Antibody variants against an ArsR family regulator

The target is an ArsR family transcriptional regulator from Streptomycetaceae.

Target sequence: MSQEVLERLREASVPVFGNRYRAELMLALASADGRGVCLGDLAVARQVQASVYHAPMRALVEAGLARKLPRTVGERRRWYRRSDDDALWQCLADLLSRLAQAPVPMRVG

Starting antibody Fv, numbered sequentially along each chain: VH: QVQLVQSGAEVKKPGSSVKVSCKASGYTFTDSDIEWVRQAPGQGLEWMGIIYLHDGKTDYNQRFKGRVTITADESTSTAYMELSSLRSEDTAVYYCAREDPSSDTSLGLWGQGTLVTVSS VL: DIVMTQTPLSLSVTPGQPASISCRSSQSLLIGPDNSDLHWYLQKPGQSPQLLIYEVGNRASGVPDRFSGSGSGTDFTLKISRVEAEDVGVYYCMQAIQNPATFGQGTKLEIK

The predicted pose of the binder on its target:
């Protein structure tokens, strides 16, 4: 994902989701495979401080849209996964994909 | 409010054991793991071990393996650290700690500490 | 075990002047290209340690912006741009990449 697309997504995320980083965080959760999302790794990939993700992730966990995975012996890092509601996450993934595209001009229909 | 409250100071004889408690409040006890750190007088911080609260498994600093036992009681939201075969060099302040809410690997919430004095 | 080495072990600073503390690890703490599993704590006199900075450069809640952290891999620095009287205490770095977690020896900061 280009930095231009990422910044566009962040600008839309404020009015749509109330947090600049929530949209890209949900997109990461929707796209994650079996291990889920580690906020430190995401922050490195997105060139931001990890601290920008903690509050929006906490809100997603409190809303039941994500869960904090238990750690195993020896593991010090925490992982998160989207909830198991596949229908909901299909809808969210579609919305997030559209938000990640260039702005669609308003059309008079 | 989120806090860890530890049991009071203790004076012990060499060769005995001590069990320090750490009561959590203000959060769901099993959502964070509990770690133990000690500090001898005038010295630095030394990590002792961790209990992973979802399954009760532990990992100990090899330096203490065989003498330290960390347990937890979910019904009272309390973790315990027991150190056996005490020596004078075990005189220290013992802390329990858990991960910070804004970080996954740092120790952001600490108990007030429990002074254990080992003397004959 | 990963050995953490702090320098200096003691600082005496005139109020309003900067301070800098170095921390080196015996092994890499990288968890990504520009991120390392390195944290800083302040222990004020008579208190428990408190988290100051996590993951190299992220300030914990309530920590003033005169505190900053930098570094990567094995070499890390904590800076205080203008030392204030409330900054007195012992500063510790800690690696959290593996068990056992290990701390530097501490750096005692005093006001001149």

All structures and outcomes here are computed predictions and have not been checked by measurement.

Problem. What happens when heavy-chain Ser103 is swapped to His in the starting antibody, the first parent?

Solution. Predicted affinity decreases sharply, and the parent stays. Heavy-chain Ser103, in CDR-H3, only grazes target His54. The variant cannot be placed reliably on the target, so its contacts are unknown; perhaps the site has no room for a histidine ring.

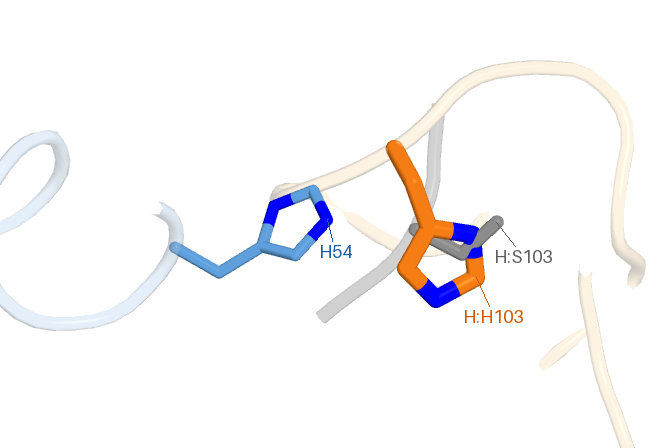
Heavy-chain Ser103 to His, overlaid on the parent's pose near target His54, with the old side chain gray, the new one orange and target residues blue. These views use one predicted model apiece and draw its polar contacts as dashes; the text counts only contacts that most of the models share.

Problem. How does a variant with heavy-chain Asp33 to Arg and Glu99 to Phe compare?

Solution. Its predicted affinity is far lower, and neither swap is kept. In the parent, heavy-chain Asp33 in CDR-H1 forms salt bridges with target Arg71 and Arg78, while heavy-chain Glu99 in CDR-H3 pairs with both arginines and target Lys68. The variant has no dependable pose. Replacing two acids with a positive charge and a hydrophobic ring probably spoils the match to this basic patch, though the two effects cannot be separated.

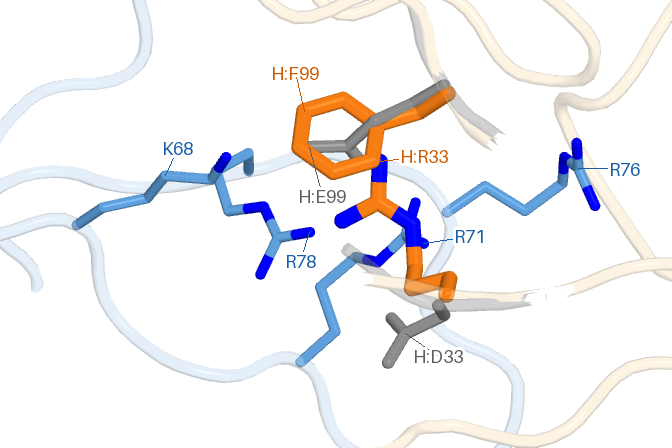
Heavy-chain Asp33 to Arg and Glu99 to Phe, overlaid on the parent's pose beside target Lys68, Arg71, Arg76 and Arg78.

Problem. What follows from heavy-chain Asp31 to Ser together with heavy-chain His54 to Ser?

Solution. Predicted affinity decreases greatly, so the parent stands. Heavy-chain Asp31 in CDR-H1 makes a backbone hydrogen bond to target Lys68, and heavy-chain His54 in CDR-H2 rests against target Pro70. The variant's placement is uncertain. Serine could keep a backbone bond, so lost negative charge or reduced packing on the proline seems the likelier cause.

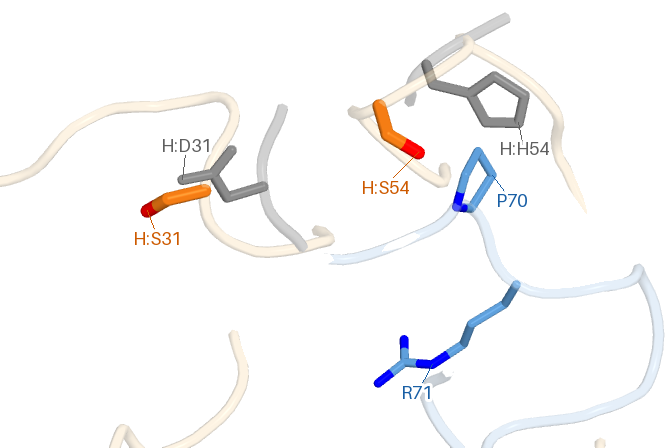
Heavy-chain His54 to Ser and Asp31 to Ser, with target Pro70 and Arg71.

Problem. What do heavy-chain Tyr52 to Phe and Ser102 to Glu do together?

Solution. Predicted affinity increases greatly, and this variant becomes the parent. In CDR-H2, heavy-chain Phe52 keeps the tyrosine's packing against target Arg71, Thr72 and Val73, giving up a hydrogen bond to the backbone of Gly74. In CDR-H3, heavy-chain Glu102 retains the backbone hydrogen bond to target His54 and adds a salt bridge to target Arg58.

The pose also shifts. Among other changes, heavy-chain Asp33 and Glu99 now pack against target Arg71 but lose their respective salt bridges to target Arg78 and Lys68. The new charge pair is a plausible source of the gain, but neither swap is tested alone.

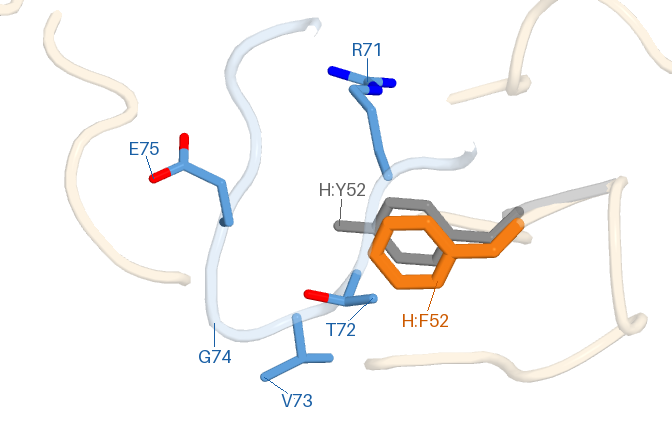
Heavy-chain Tyr52 to Phe beside the target loop from Arg71 to Glu75.

Problem. What is the effect of light-chain Ala101 to Val?

Solution. Predicted affinity is higher, and the swap is carried forward. Both residues at this CDR-L3 position make only slight contact with target Arg76, but the variant gains a backbone hydrogen bond from light-chain Ala96 to that arginine. The bulkier valine may help indirectly by settling the loop.

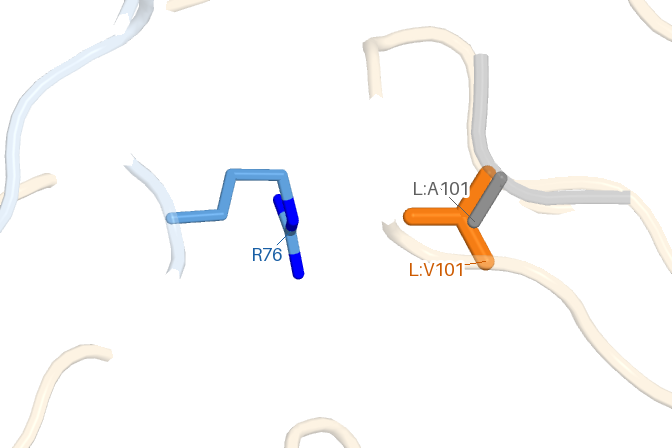
Light-chain Ala101 to Val near target Arg76.

Problem. Does light-chain Pro33 to Ala change the prediction?

Solution. Predicted affinity is about the same, and the parent is retained. Light-chain Pro33 in CDR-L1 just brushes target Val44, and alanine has no consistent target contact. The proline ring apparently contributes little here.

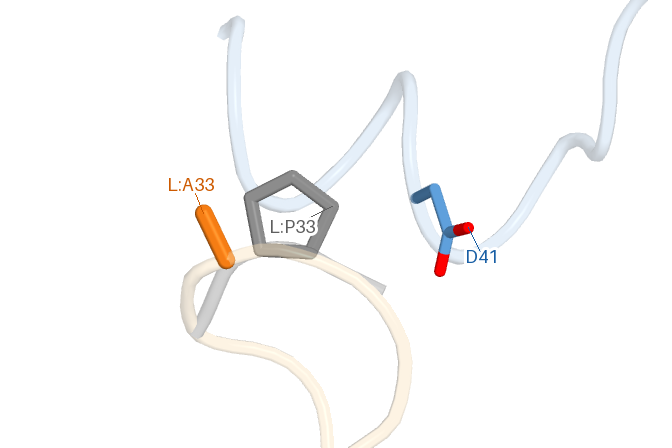
Light-chain Pro33 to Ala, with target Asp41.

Problem. How does heavy-chain Glu99 to Tyr fare?

Solution. There is a large decrease in predicted affinity, and the swap is dropped. The glutamate packs against target Arg71 and forms salt bridges with Arg71 and Arg78; with tyrosine, no reliable pose emerges. As with the earlier phenylalanine, a bulky neutral ring seems a poor substitute for an acid among arginines.

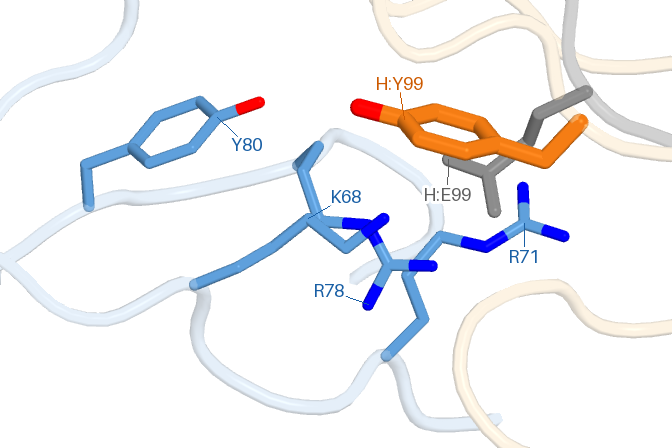
Heavy-chain Glu99 to Tyr, overlaid on the parent's pose among target Lys68, Arg71, Arg78 and Tyr80.

Problem. What comes of pairing heavy-chain Ile50 to Thr with light-chain Tyr54 to Arg?

Solution. Predicted affinity is much lower, leaving the parent in place. Heavy-chain Ile50 in CDR-H2 lightly touches target Arg71 and Arg76. Light-chain Tyr54, a framework residue, lies against target Ala50 and hydrogen bonds to target His54 and the backbone of Ser51. The variant cannot be positioned with confidence. Trading that ring for a positive charge facing a basic target could be costly, though the threonine may also matter.

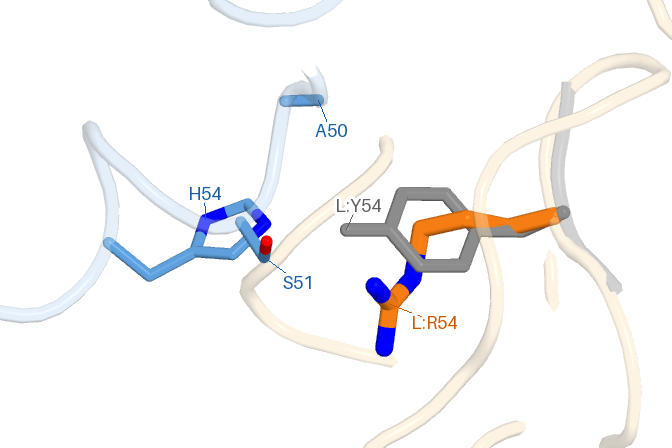
Light-chain Tyr54 to Arg, overlaid on the parent's pose by target Ala50, Ser51 and His54.

Problem. What happens with heavy-chain Phe52 to Met and light-chain Glu55 to Pro?

Solution. Predicted affinity decreases steeply, and both swaps are discarded. Heavy-chain Met52 still meets target Thr72 and Val73 but loses the ring's packing on Arg71. In CDR-L2, light-chain Glu55 forms a salt bridge with target Arg77, whereas proline merely skims target Gln49. Heavy-chain Asp33 and Glu35 also lose contacts with target Arg71. A looser hold on both arginines may explain the result.

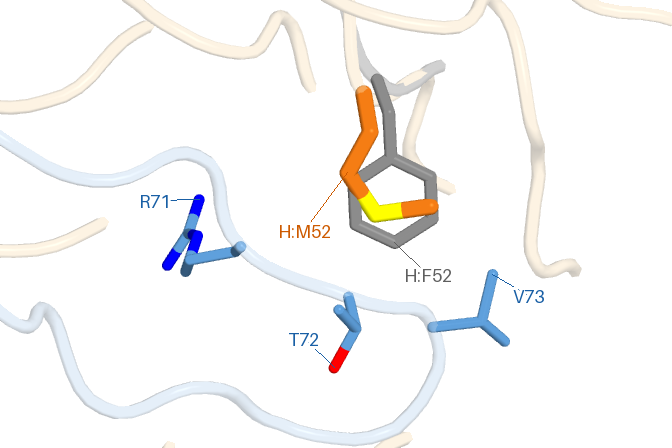
Heavy-chain Phe52 to Met, with target Arg71, Thr72 and Val73.

Problem. What if light-chain Pro33 to Ala comes with light-chain Asp34 to Gly?

Solution. Predicted affinity increases, making this the new parent. In CDR-L1, light-chain Ala33 now packs against target Asp41, and light-chain Gly32 gains a backbone hydrogen bond to it. Light-chain Gly34, like the aspartate, hardly contacts target Val44, and hydrogen bonds to target Gln49 and Ser51 are lost elsewhere. Since alanine alone makes little difference, the gain seems to need the glycine, alone or in combination. Greater flexibility and the removal of an acid may let the loop approach target Asp41.

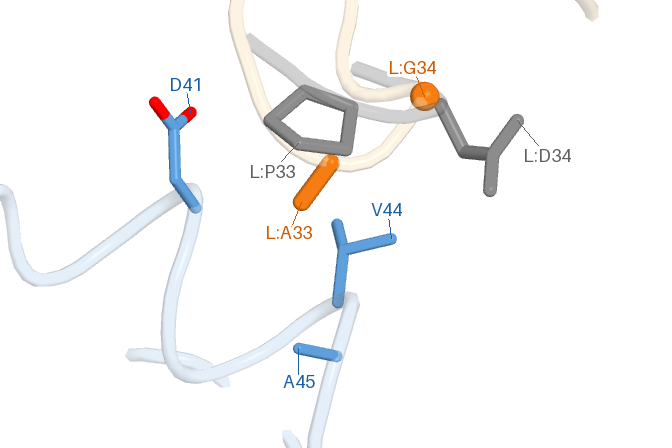
Light-chain Pro33 to Ala and Asp34 to Gly beside target Asp41, Val44 and Ala45.

Problem. How does light-chain Gly57 to His compare with the parent?

Solution. Predicted affinity is essentially unchanged, and glycine stays. At this CDR-L2 position, a backbone hydrogen bond to target Gln49 gives way to a glancing contact. Heavy-chain Glu102 loses its bond to target His54, while light-chain Tyr54 regains one to the backbone of target Ser51. These changes may roughly cancel.

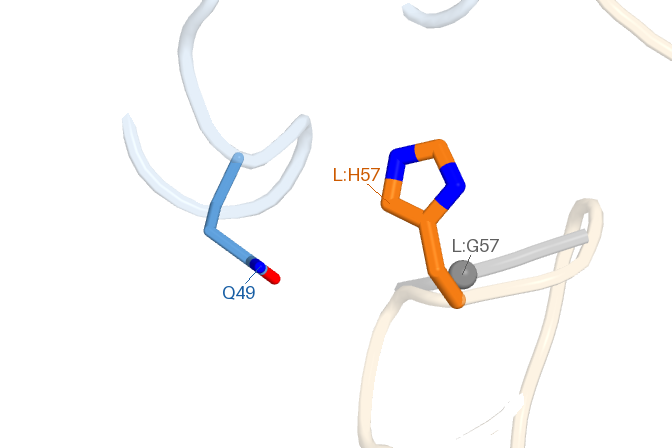
Light-chain Gly57 to His near target Gln49.

Problem. What results from heavy-chain Glu102 to Asp plus light-chain Tyr54 to Gln?

Solution. The variant has lower predicted affinity and is set aside. Heavy-chain Asp102 loses both the salt bridge to target Arg58 and the backbone bond to target His54. Light-chain Gln54 scarcely reaches target Ala50 and lacks the tyrosine's bond to target His54. Hydrogen bonds from CDR-L1 to target Asp41 also disappear. Either smaller side chain could be responsible.

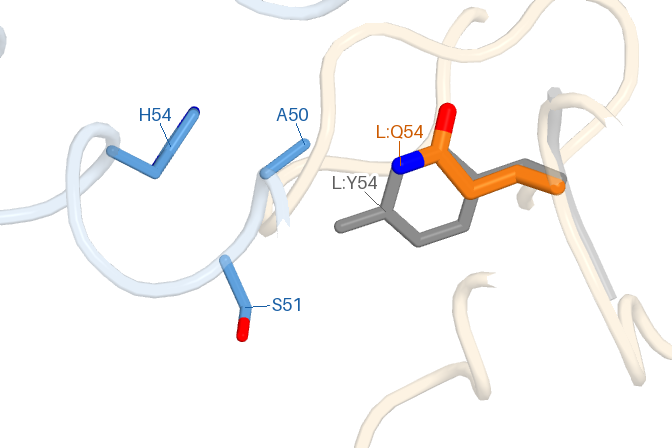
Light-chain Tyr54 to Gln, with target Ala50, Ser51 and His54.

Problem. What do heavy-chain His54 to Met and Glu102 to Ser bring?

Solution. Predicted affinity is far lower, so the parent remains. Heavy-chain Met54 packs against target Pro70 as histidine does. Heavy-chain Ser102 loses the salt bridge to target Arg58 and keeps only faint contact with target His54. The contacts point toward the missing glutamate, but do not clear the methionine.

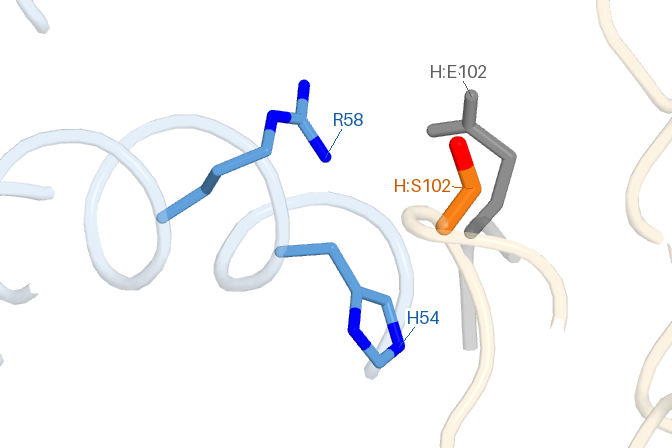
Heavy-chain Glu102 to Ser, with target His54 and Arg58.

Problem. How does heavy-chain Glu102 to Asp fare alongside light-chain Asn58 to Gly?

Solution. Predicted affinity decreases greatly, and neither swap is kept. Here heavy-chain Asp102 does pair with target Arg58, but lacks the backbone bond to target His54. In CDR-L2, light-chain Gly58 loses the asparagine's hydrogen bond to the backbone of target Ala50 and only grazes Gln49. Light-chain Tyr54 no longer packs against target Ala50, and the CDR-L1 bonds to target Asp41 vanish. The salt bridge apparently cannot make up for these losses.

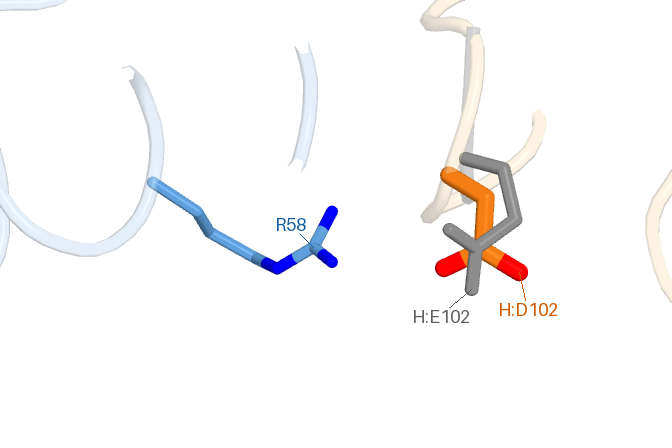
Heavy-chain Glu102 to Asp near target Arg58.

The best design carries heavy-chain Tyr52 to Phe and Ser102 to Glu, with light-chain Pro33 to Ala, Asp34 to Gly and Ala101 to Val. Its predicted affinity is far higher than the starting antibody's, and its interface is modelled with confidence.

Final sequence: VH: QVQLVQSGAEVKKPGSSVKVSCKASGYTFTDSDIEWVRQAPGQGLEWMGIIFLHDGKTDYNQRFKGRVTITADESTSTAYMELSSLRSEDTAVYYCAREDPESDTSLGLWGQGTLVTVSS VL: DIVMTQTPLSLSVTPGQPASISCRSSQSLLIGAGNSDLHWYLQKPGQSPQLLIYEVGNRASGVPDRFSGSGSGTDFTLKISRVEAEDVGVYYCMQAIQNPVTFGQGTKLEIK

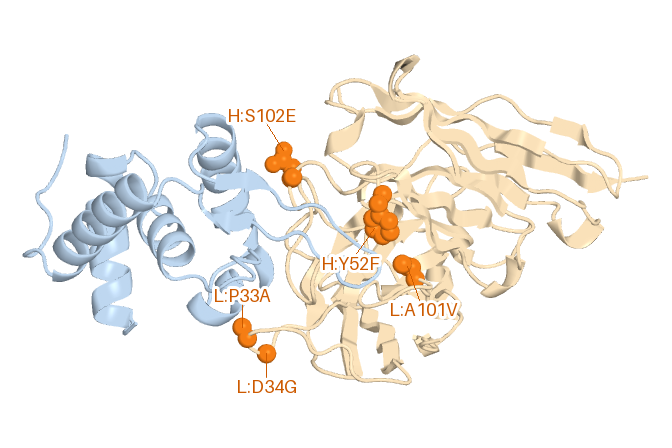
The final complex, with the target pale blue, the antibody pale orange and side chains that differ from the start as orange spheres.

The predictions favor acids facing the target's arginines: heavy-chain Asp33, Glu35 and Glu99 around target Arg71, Arg76 and Arg78, and heavy-chain Glu102 at target Arg58. They also favor aromatic rings, with heavy-chain Phe52 against target Arg71 through Val73 and light-chain Tyr54 against target Ala50 and His54, although the evidence for both rings and for Glu102 comes from paired swaps. In the light chain, small neutral residues at 33 and 34 suit the surface around target Asp41, and valine is preferred to alanine at 101.

The predictions argue against an aromatic ring at heavy-chain 99 and histidine at heavy-chain 103. Less directly, they discourage arginine at heavy-chain 33 or light-chain 54, a shorter side chain at heavy-chain 102, and removing the polar side chains of light-chain Glu55 and Asn58.